Substitutions in a minibinder against a DUF3303 domain-containing protein

The target was a DUF3303 domain-containing protein from Verrucomicrobiota.

Target sequence: MHYIAVATFSKDSRLMSELASRRRSYRYPPQFTNVQSYLDVQGGRAIIHFETDDAKAILRYTADWPEVVFDLFPVVPAESGWEAYLSSRNLTVAPGGSGGNT

Starting binder sequence: MNLEIIGLNLARIRVRASPEDAEAFQRRLAERGWEPLLAGFMRKREYPDFSVILVDDELFVRSRREATPEEAEEVMRLGEEVLEEVLEESS

Computed backbone of the complex, before any changes:
């Protein structure tokens, strides 16, 4: 399962120094694969993509960063997601059975 | 309750559950109208920013935003009520 985490943190310089130091040596849980992370150039947050099926790993990750508020949600690659949506809607068209045109 | 605040958006309590109870808990939450959110986390519609999960002997409440202890306690209490039903049936 693909996830996006939006990690929000204080811009206080003392906390930022502590977070930056911890980030340098931090290793993601081994159950995370395909990790990509981005820092918002306007500050105060990072955006992380990862893949896992392990809820304990997600809990471990967020517990390692108690100063950070994580907004986590599942995602799919956009092409795959739109194809699945269109396929599910196109399967509902049957003669005489539905007013399913929206 | 003995709510332990782990971070700005995560809290837990210790419960009398075992690893085997997690699936039954999720199933009972679904029967009570809770929605699956991600990786076994379950959300009650009235508290859209919060979710719960049972892992081993710990019940967790997670928030999408910074939460007050009062909000976390209320969601935890609701999750505990459902867990108690599951544990009574498995005795």
């Amino acid at each position: 399962m693909h996830y996006i985490a939006v990690a929000t943190f204080s811009k206080d310089s003392r906390l930022m120094s502590e977070l930056a130091s911890r980030r340098r040596s931090y290793r993601y849980p081994p159950q995370f694969t395909n990790v990509q992370s981005y820092l918002d150039v306007q500050g105060g947050r990072a955006i992380i993509h990862f893949e896992t099926d392990d809820a304990k790993a997600i809990l471990r990750y967020t517990a390692d960063w108690p100063e950070v508020v994580f907004d986590l949600f599942p995602v799919v690659p956009a092409e795959s997601g739109w194809e699945a949506y269109l396929s599910s809607r196109n399967l509902t068209v049957a003669p005489g059975g539905s007013g399913g045109n929206t | 309750m003995n709510l332990e605040i782990i971070g700005l958006n995560l809290a837990r309590i210790r419960v009398r559950a075992s690893p085997e109870d997690a699936e039954a808990f999720q199933r009972r939450l679904a029967e009570r109208g809770w929605e699956p959110l991600l990786a076994g986390f379950m959300r009650k519609r009235e508290y859209p920013d919060f979710s719960v999960i049972l892992v081993d002997d710990e019940l967790f409440v997670r928030s999408r935003r910074e939460a007050t202890p009062e909000e976390a306690e209320e969601v935890m209490r609701l999750g505990e009520e459902v867990l108690e039903e599951v544990l009574e049936e498995s005795s």

All structures and binding effects described here were computed, and none was measured.

1. Substitution of binder phenylalanine 60 to isoleucine ranked lower than the parent sequence and was not retained. Neither binder could be placed reliably on the target, so no contact explained the cost of replacing this strand's aromatic ring with a smaller, branched side chain.

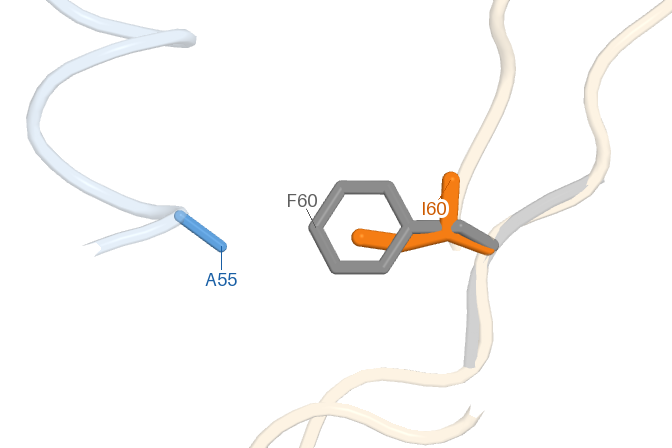
Phenylalanine 60 (gray) to isoleucine (orange), with target Ala55 (blue) and the parent overlaid on the variant's pose. Dashes in these pictures mark polar contacts in a single prediction; the text follows the consensus of the predictions, so the two can differ.

2. Changing the same phenylalanine 60 to valine also weakened predicted binding, and Phe60 stayed. The binding mode remained uncertain. Valine and isoleucine both branch close to the backbone, so the two results suggested a preference for a larger or aromatic residue.

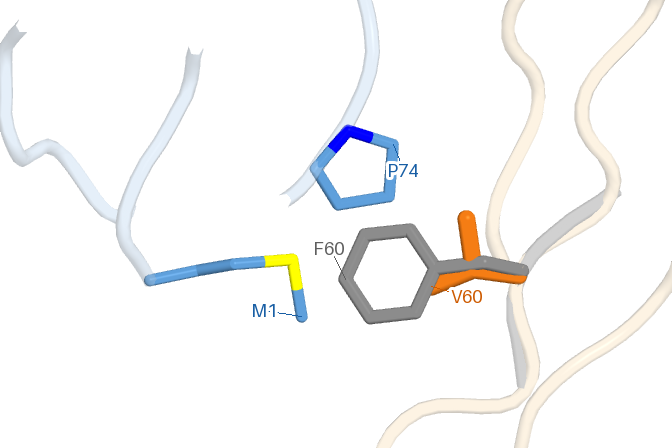
Phenylalanine 60 to valine, with target Met1 and Pro74 and the parent overlaid on the variant's pose.

3. The variant taking binder leucine 38 to phenylalanine ranked far higher and became the parent sequence. A well-defined complex emerged, in which Phe38, on a strand, rested against target Tyr3, Leu72 and Pro74. The broad, rigid ring probably covered this largely nonpolar patch of the target's sheet more fully than leucine could.

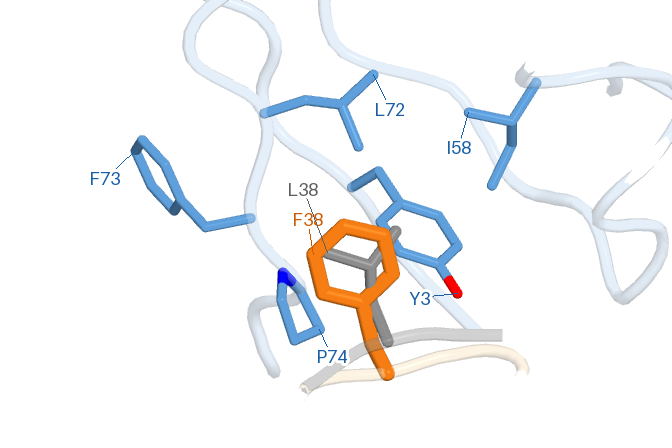
Leucine 38 to phenylalanine, with target Tyr3, Ile58, Leu72, Phe73 and Pro74.

4. Converting binder phenylalanine 38 to valine was predicted to be severely damaging, so Phe38 was kept. Without the ring against target Tyr3, Leu72 and Pro74, the binder's placement became uncertain again. Valine is hydrophobic but was presumably too short to span the patch.

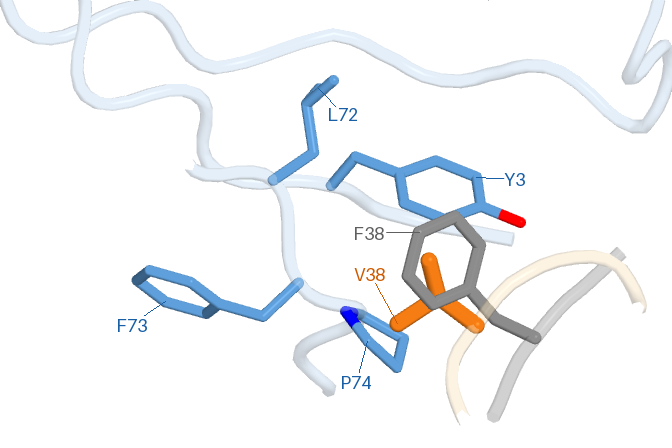
Phenylalanine 38 to valine, with target Tyr3, Leu72, Phe73 and Pro74.

5. Predicted binding was weaker after substitution of binder asparagine 9 to methionine, which was discarded. In its loop, Asn9 had lain against target Val69 and hydrogen-bonded to the backbone of target Phe70. Methionine touched both residues but lacked that bond, implying that added nonpolar contact did not compensate for it.

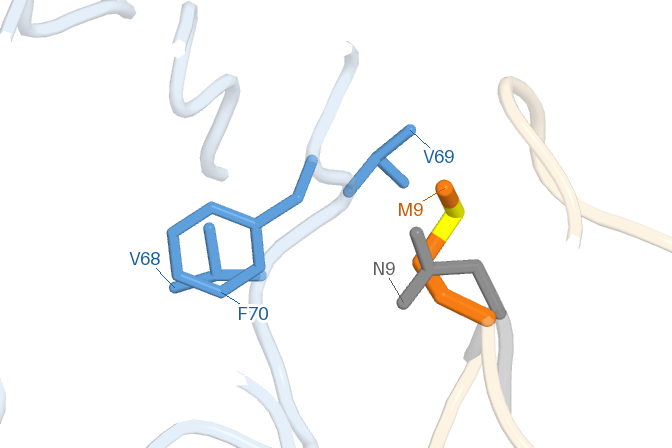
Asparagine 9 to methionine, with target Val68, Val69 and Phe70.

6. Changing isoleucine 6 to leucine, in the binder's first strand, was predicted to be advantageous and was carried forward. Ile6 had sat against target Ala63, whereas Leu6 only grazed target Ala63 and Pro66. These contacts did not account for the gain.

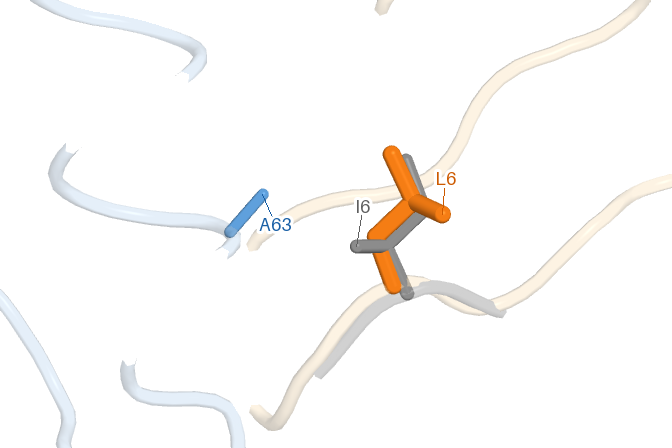
Isoleucine 6 to leucine, with target Ala63.

7. Substitution of binder glycine 7 to valine ranked far lower and was rejected. Gly7 had made only glancing contact with target Pro66, and the variant had no dependable binding mode. A branched side chain may have crowded a spot where glycine let the strand approach the target.

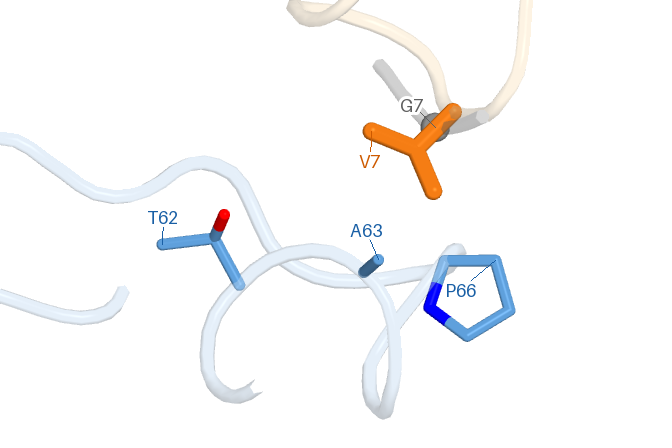
Glycine 7 to valine, with target Thr62, Ala63 and Pro66.

8. Taking binder leucine 6 to phenylalanine weakened predicted binding, and Leu6 remained. The ring brushed target Pro66 but no longer Ala63. Nearby, binder Leu8 lost contact with target Glu67, while binder Asn9 left target Val69 and switched its hydrogen bond from the target backbone at Phe70 to that at Val68. The extra bulk appeared to displace the adjoining loop.

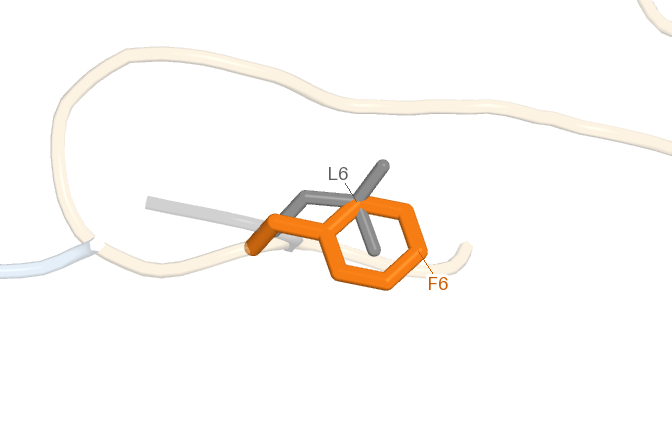
Leucine 6 to phenylalanine, with no target residue near enough to be drawn.

9. Substitution of binder arginine 64 to glutamate was predicted to be damaging and was not kept. Arg64, in a loop, had lain against target Asp71 and formed a salt bridge with it. Glutamate brought a negative charge close to that aspartate, and a new hydrogen bond to the backbone of target Leu72 apparently could not offset the exchange of attraction for repulsion.

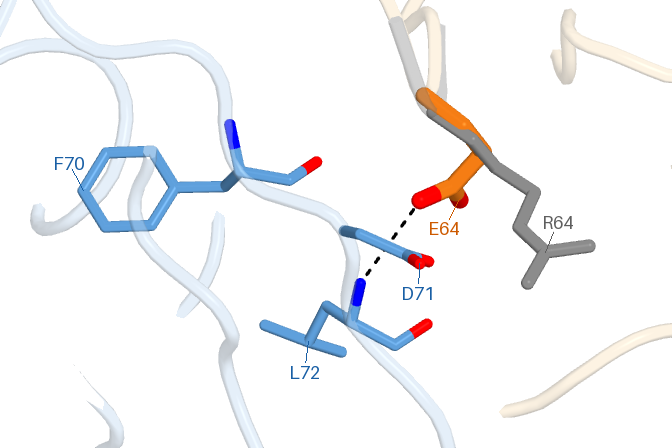
Arginine 64 to glutamate, with target Phe70, Asp71 and Leu72.

10. The variant changing binder alanine 39 to leucine ranked higher and became the parent sequence. Alanine had scarcely reached target Tyr3 and Ala55, while leucine settled against both and against target Asp53. The longer loop side chain probably extended the buried surface beside binder Phe38.

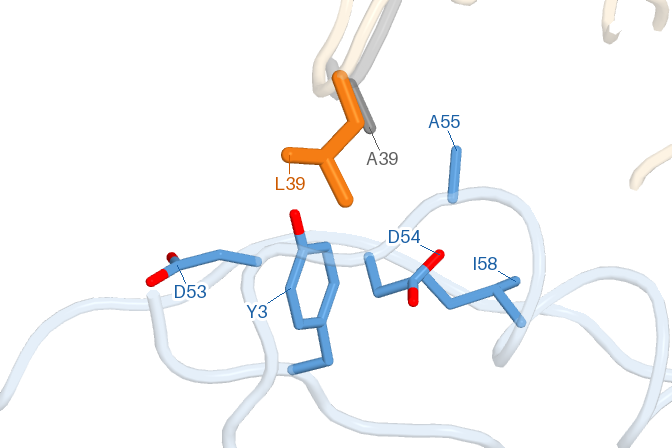
Alanine 39 to leucine, with target Tyr3, Asp53, Asp54, Ala55 and Ile58.

11. Changing binder proline 69 to arginine left the ranking essentially unchanged, and the parent sequence stood. Neither residue at this position in the second helix made lasting contact with the target, which was consistent with the lack of effect.

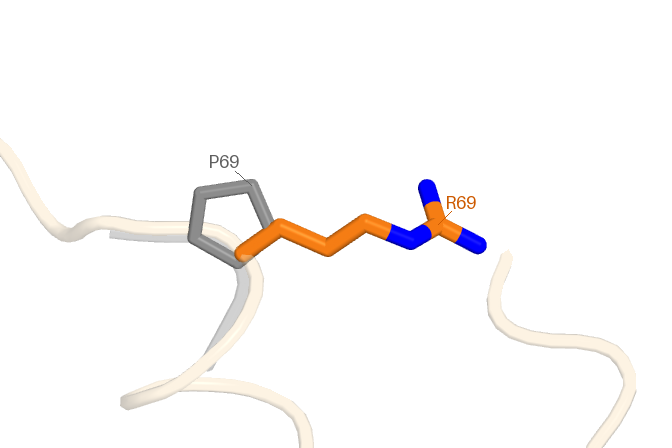
Proline 69 to arginine, with no target residue close enough to be shown.

12. Substitution of binder leucine 8 to proline was predicted to be tolerated, but brought no gain and was not adopted. Leu8 had contacted target Glu67 and Val69 and shared a main-chain hydrogen bond with target Pro66. Proline, which has no amide hydrogen, lost that bond and lay against target Val68 and Val69. Binder Asn9 and Leu10 gained contact with target Phe70 and Leu59, respectively, and binder Arg62 hydrogen-bonded to the backbone of target Leu72, while binder Phe38 lost contact with that leucine. The gains and losses may have cancelled.

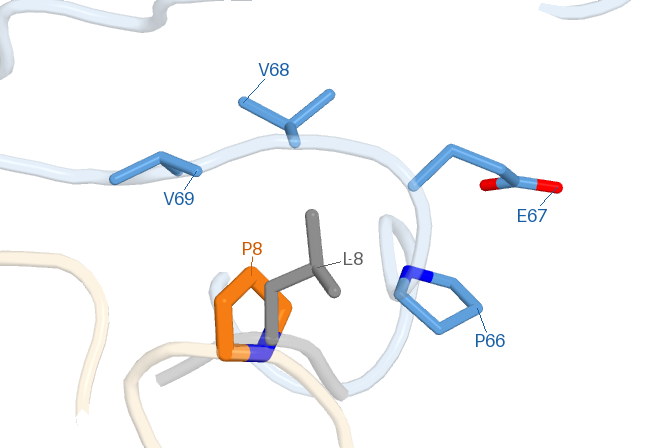
Leucine 8 to proline, with target Pro66, Glu67, Val68 and Val69.

13. Predicted binding was about the same after changing binder phenylalanine 60 to tyrosine, so Phe60 was retained. Both rings rested on Leu59 in the target's helix. This fitted a preference for an aromatic residue, although isoleucine and valine had been tried only in the starting sequence.

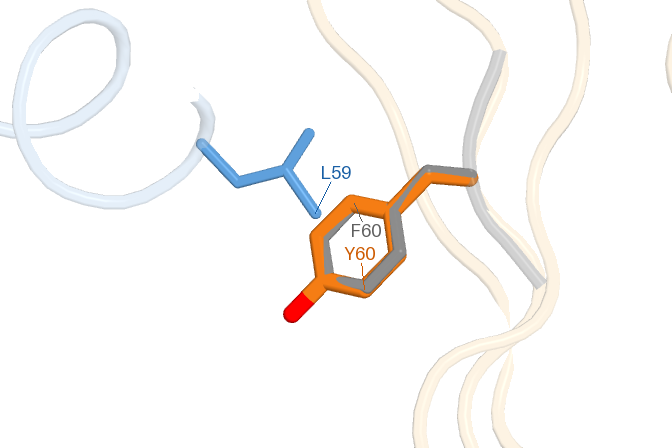
Phenylalanine 60 to tyrosine, with target Leu59.

14. The variant taking binder phenylalanine 38 to methionine ranked lower and was set aside. Methionine reached the same target residues, Tyr3, Leu72 and Pro74, so the contacts alone did not explain the loss. Together with the leucine and valine results, it suggested that a flat, rigid ring fitted better than a flexible or branched chain.

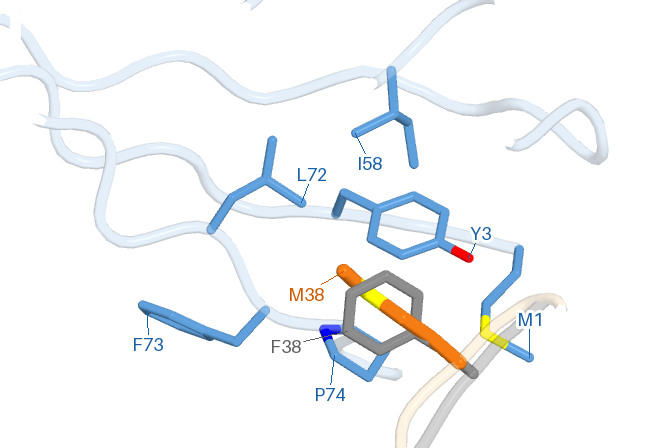
Phenylalanine 38 to methionine, with target Met1, Tyr3, Ile58, Leu72, Phe73 and Pro74.

15. Substitution of binder asparagine 9 to phenylalanine made predicted binding much weaker and was rejected. The ring touched target Thr62, Val68, Val69 and Phe70 but could not reproduce asparagine's hydrogen bond to the Phe70 backbone. Binder Arg62 bonded to that backbone instead, and binder Leu10 lost contact with target Thr62. Crowding may have compounded the loss of the original bond.

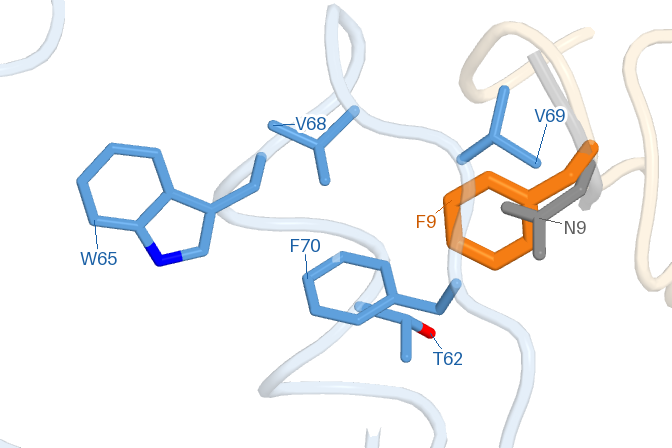
Asparagine 9 to phenylalanine, with target Thr62, Trp65, Val68, Val69 and Phe70.

16. Changing binder asparagine 9 to lysine ranked far lower, and Asn9 stayed. Lysine gave up target Val69 and Phe70, contacted target Pro66 and hydrogen-bonded to the target backbone at Thr62, Trp65 and Val68. Binder Leu10 again lost contact with target Thr62. The location of a hydrogen bond thus seemed to matter more than the mere ability to form one.

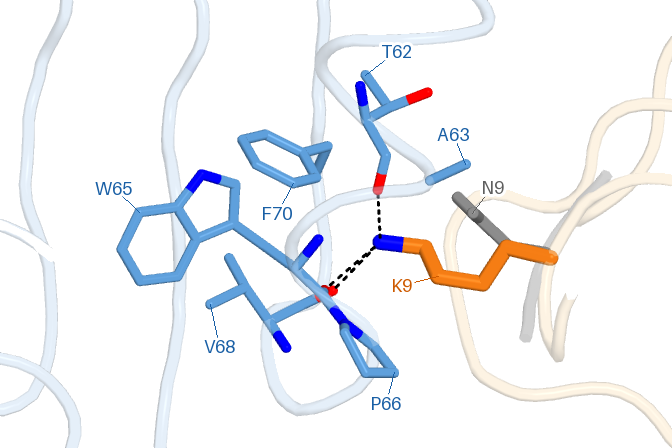
Asparagine 9 to lysine, with target Thr62, Trp65, Pro66, Val68 and Phe70 and the parent overlaid on the variant's pose.

17. Shortening binder arginine 14 to alanine was predicted to be neutral and was not carried forward. Neither side chain engaged the target consistently from this position in the second strand, so the charge appeared to contribute little.

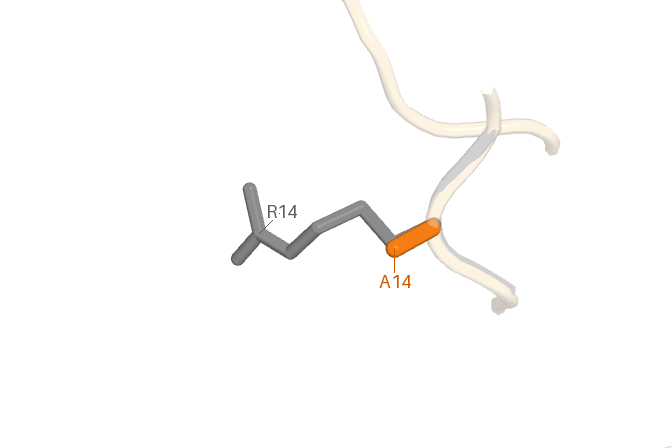
Arginine 14 to alanine, with no target residue near enough to appear.

18. Substitution of binder asparagine 9 to tyrosine was predicted to be damaging and was discarded. Tyrosine lay against target Thr62, Val68, Val69 and Phe70, and hydrogen-bonded to the target backbone at Thr62 instead of Phe70, where binder Arg62 gained a bond. The Thr62 bond and the preserved contacts of binder Leu10 might explain why the loss was smaller than with phenylalanine.

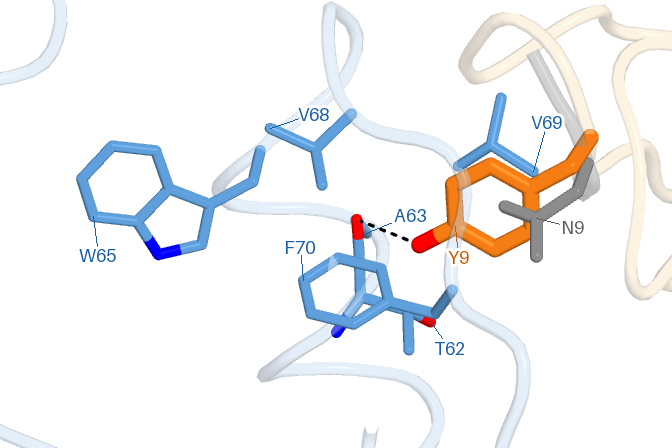
Asparagine 9 to tyrosine, with target Thr62, Ala63, Trp65, Val68, Val69 and Phe70.

19. The variant changing binder arginine 64 to histidine ranked lower, leaving the parent sequence in place. Histidine hydrogen-bonded to target Asp71 but lost arginine's salt bridge and close packing with it. Being shorter and mostly uncharged at neutral pH, it was probably a poorer partner for the carboxylate.

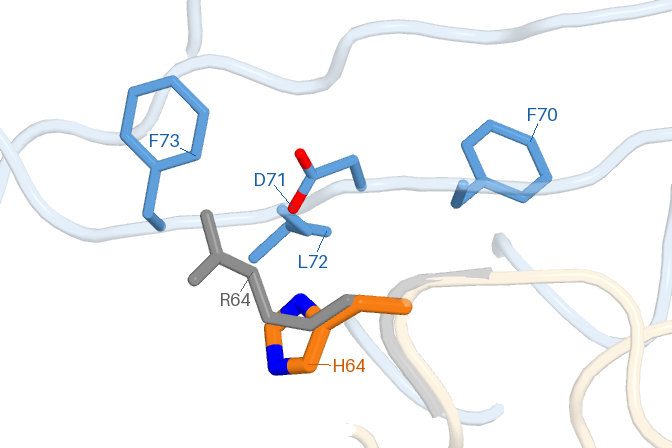
Arginine 64 to histidine, with target Phe70, Asp71, Leu72 and Phe73.

The best design ranked far higher than the starting sequence and combined leucine 38 to phenylalanine, isoleucine 6 to leucine and alanine 39 to leucine. Its interface was predicted with confidence.

Final binder sequence: MNLEILGLNLARIRVRASPEDAEAFQRRLAERGWEPLFLGFMRKREYPDFSVILVDDELFVRSRREATPEEAEEVMRLGEEVLEEVLEESS

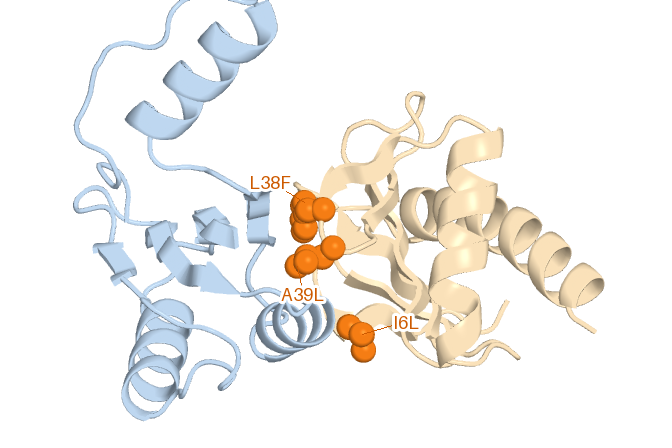
The final complex, with the target pale blue, the binder pale orange and the substituted Leu6, Phe38 and Leu39 side chains as orange spheres.

The predictions favored a hydrophobic interface supported by specific polar contacts. The largest gain came from binder Phe38 against target Tyr3, Leu72 and Pro74, and leucine served better than alanine beside it at position 39. Binder Phe41, Ile53 and Phe60 gathered around target Leu59, with either phenylalanine or tyrosine acceptable at position 60. On the same target helix, Thr62 and Ala63 met binder Leu10, while Lys56 contacted binder Val55 and formed a salt bridge with binder Asp56. Of these helix-facing binder residues, only Phe60 was varied.

Among polar contacts, the predictions favored asparagine at binder position 9, bonded to the backbone of target Phe70, and arginine at binder position 64, paired with target Asp71. In the binder's first strand, leucine was preferred at position 6 and glycine at 7, while binder positions 8, 14 and 69 tolerated the substitutions tried. The models disfavored binders with nonaromatic residues at 38, smaller branched residues at 60, phenylalanine at 6, valine at 7, longer or bulkier side chains at 9, or a loss of positive charge at 64.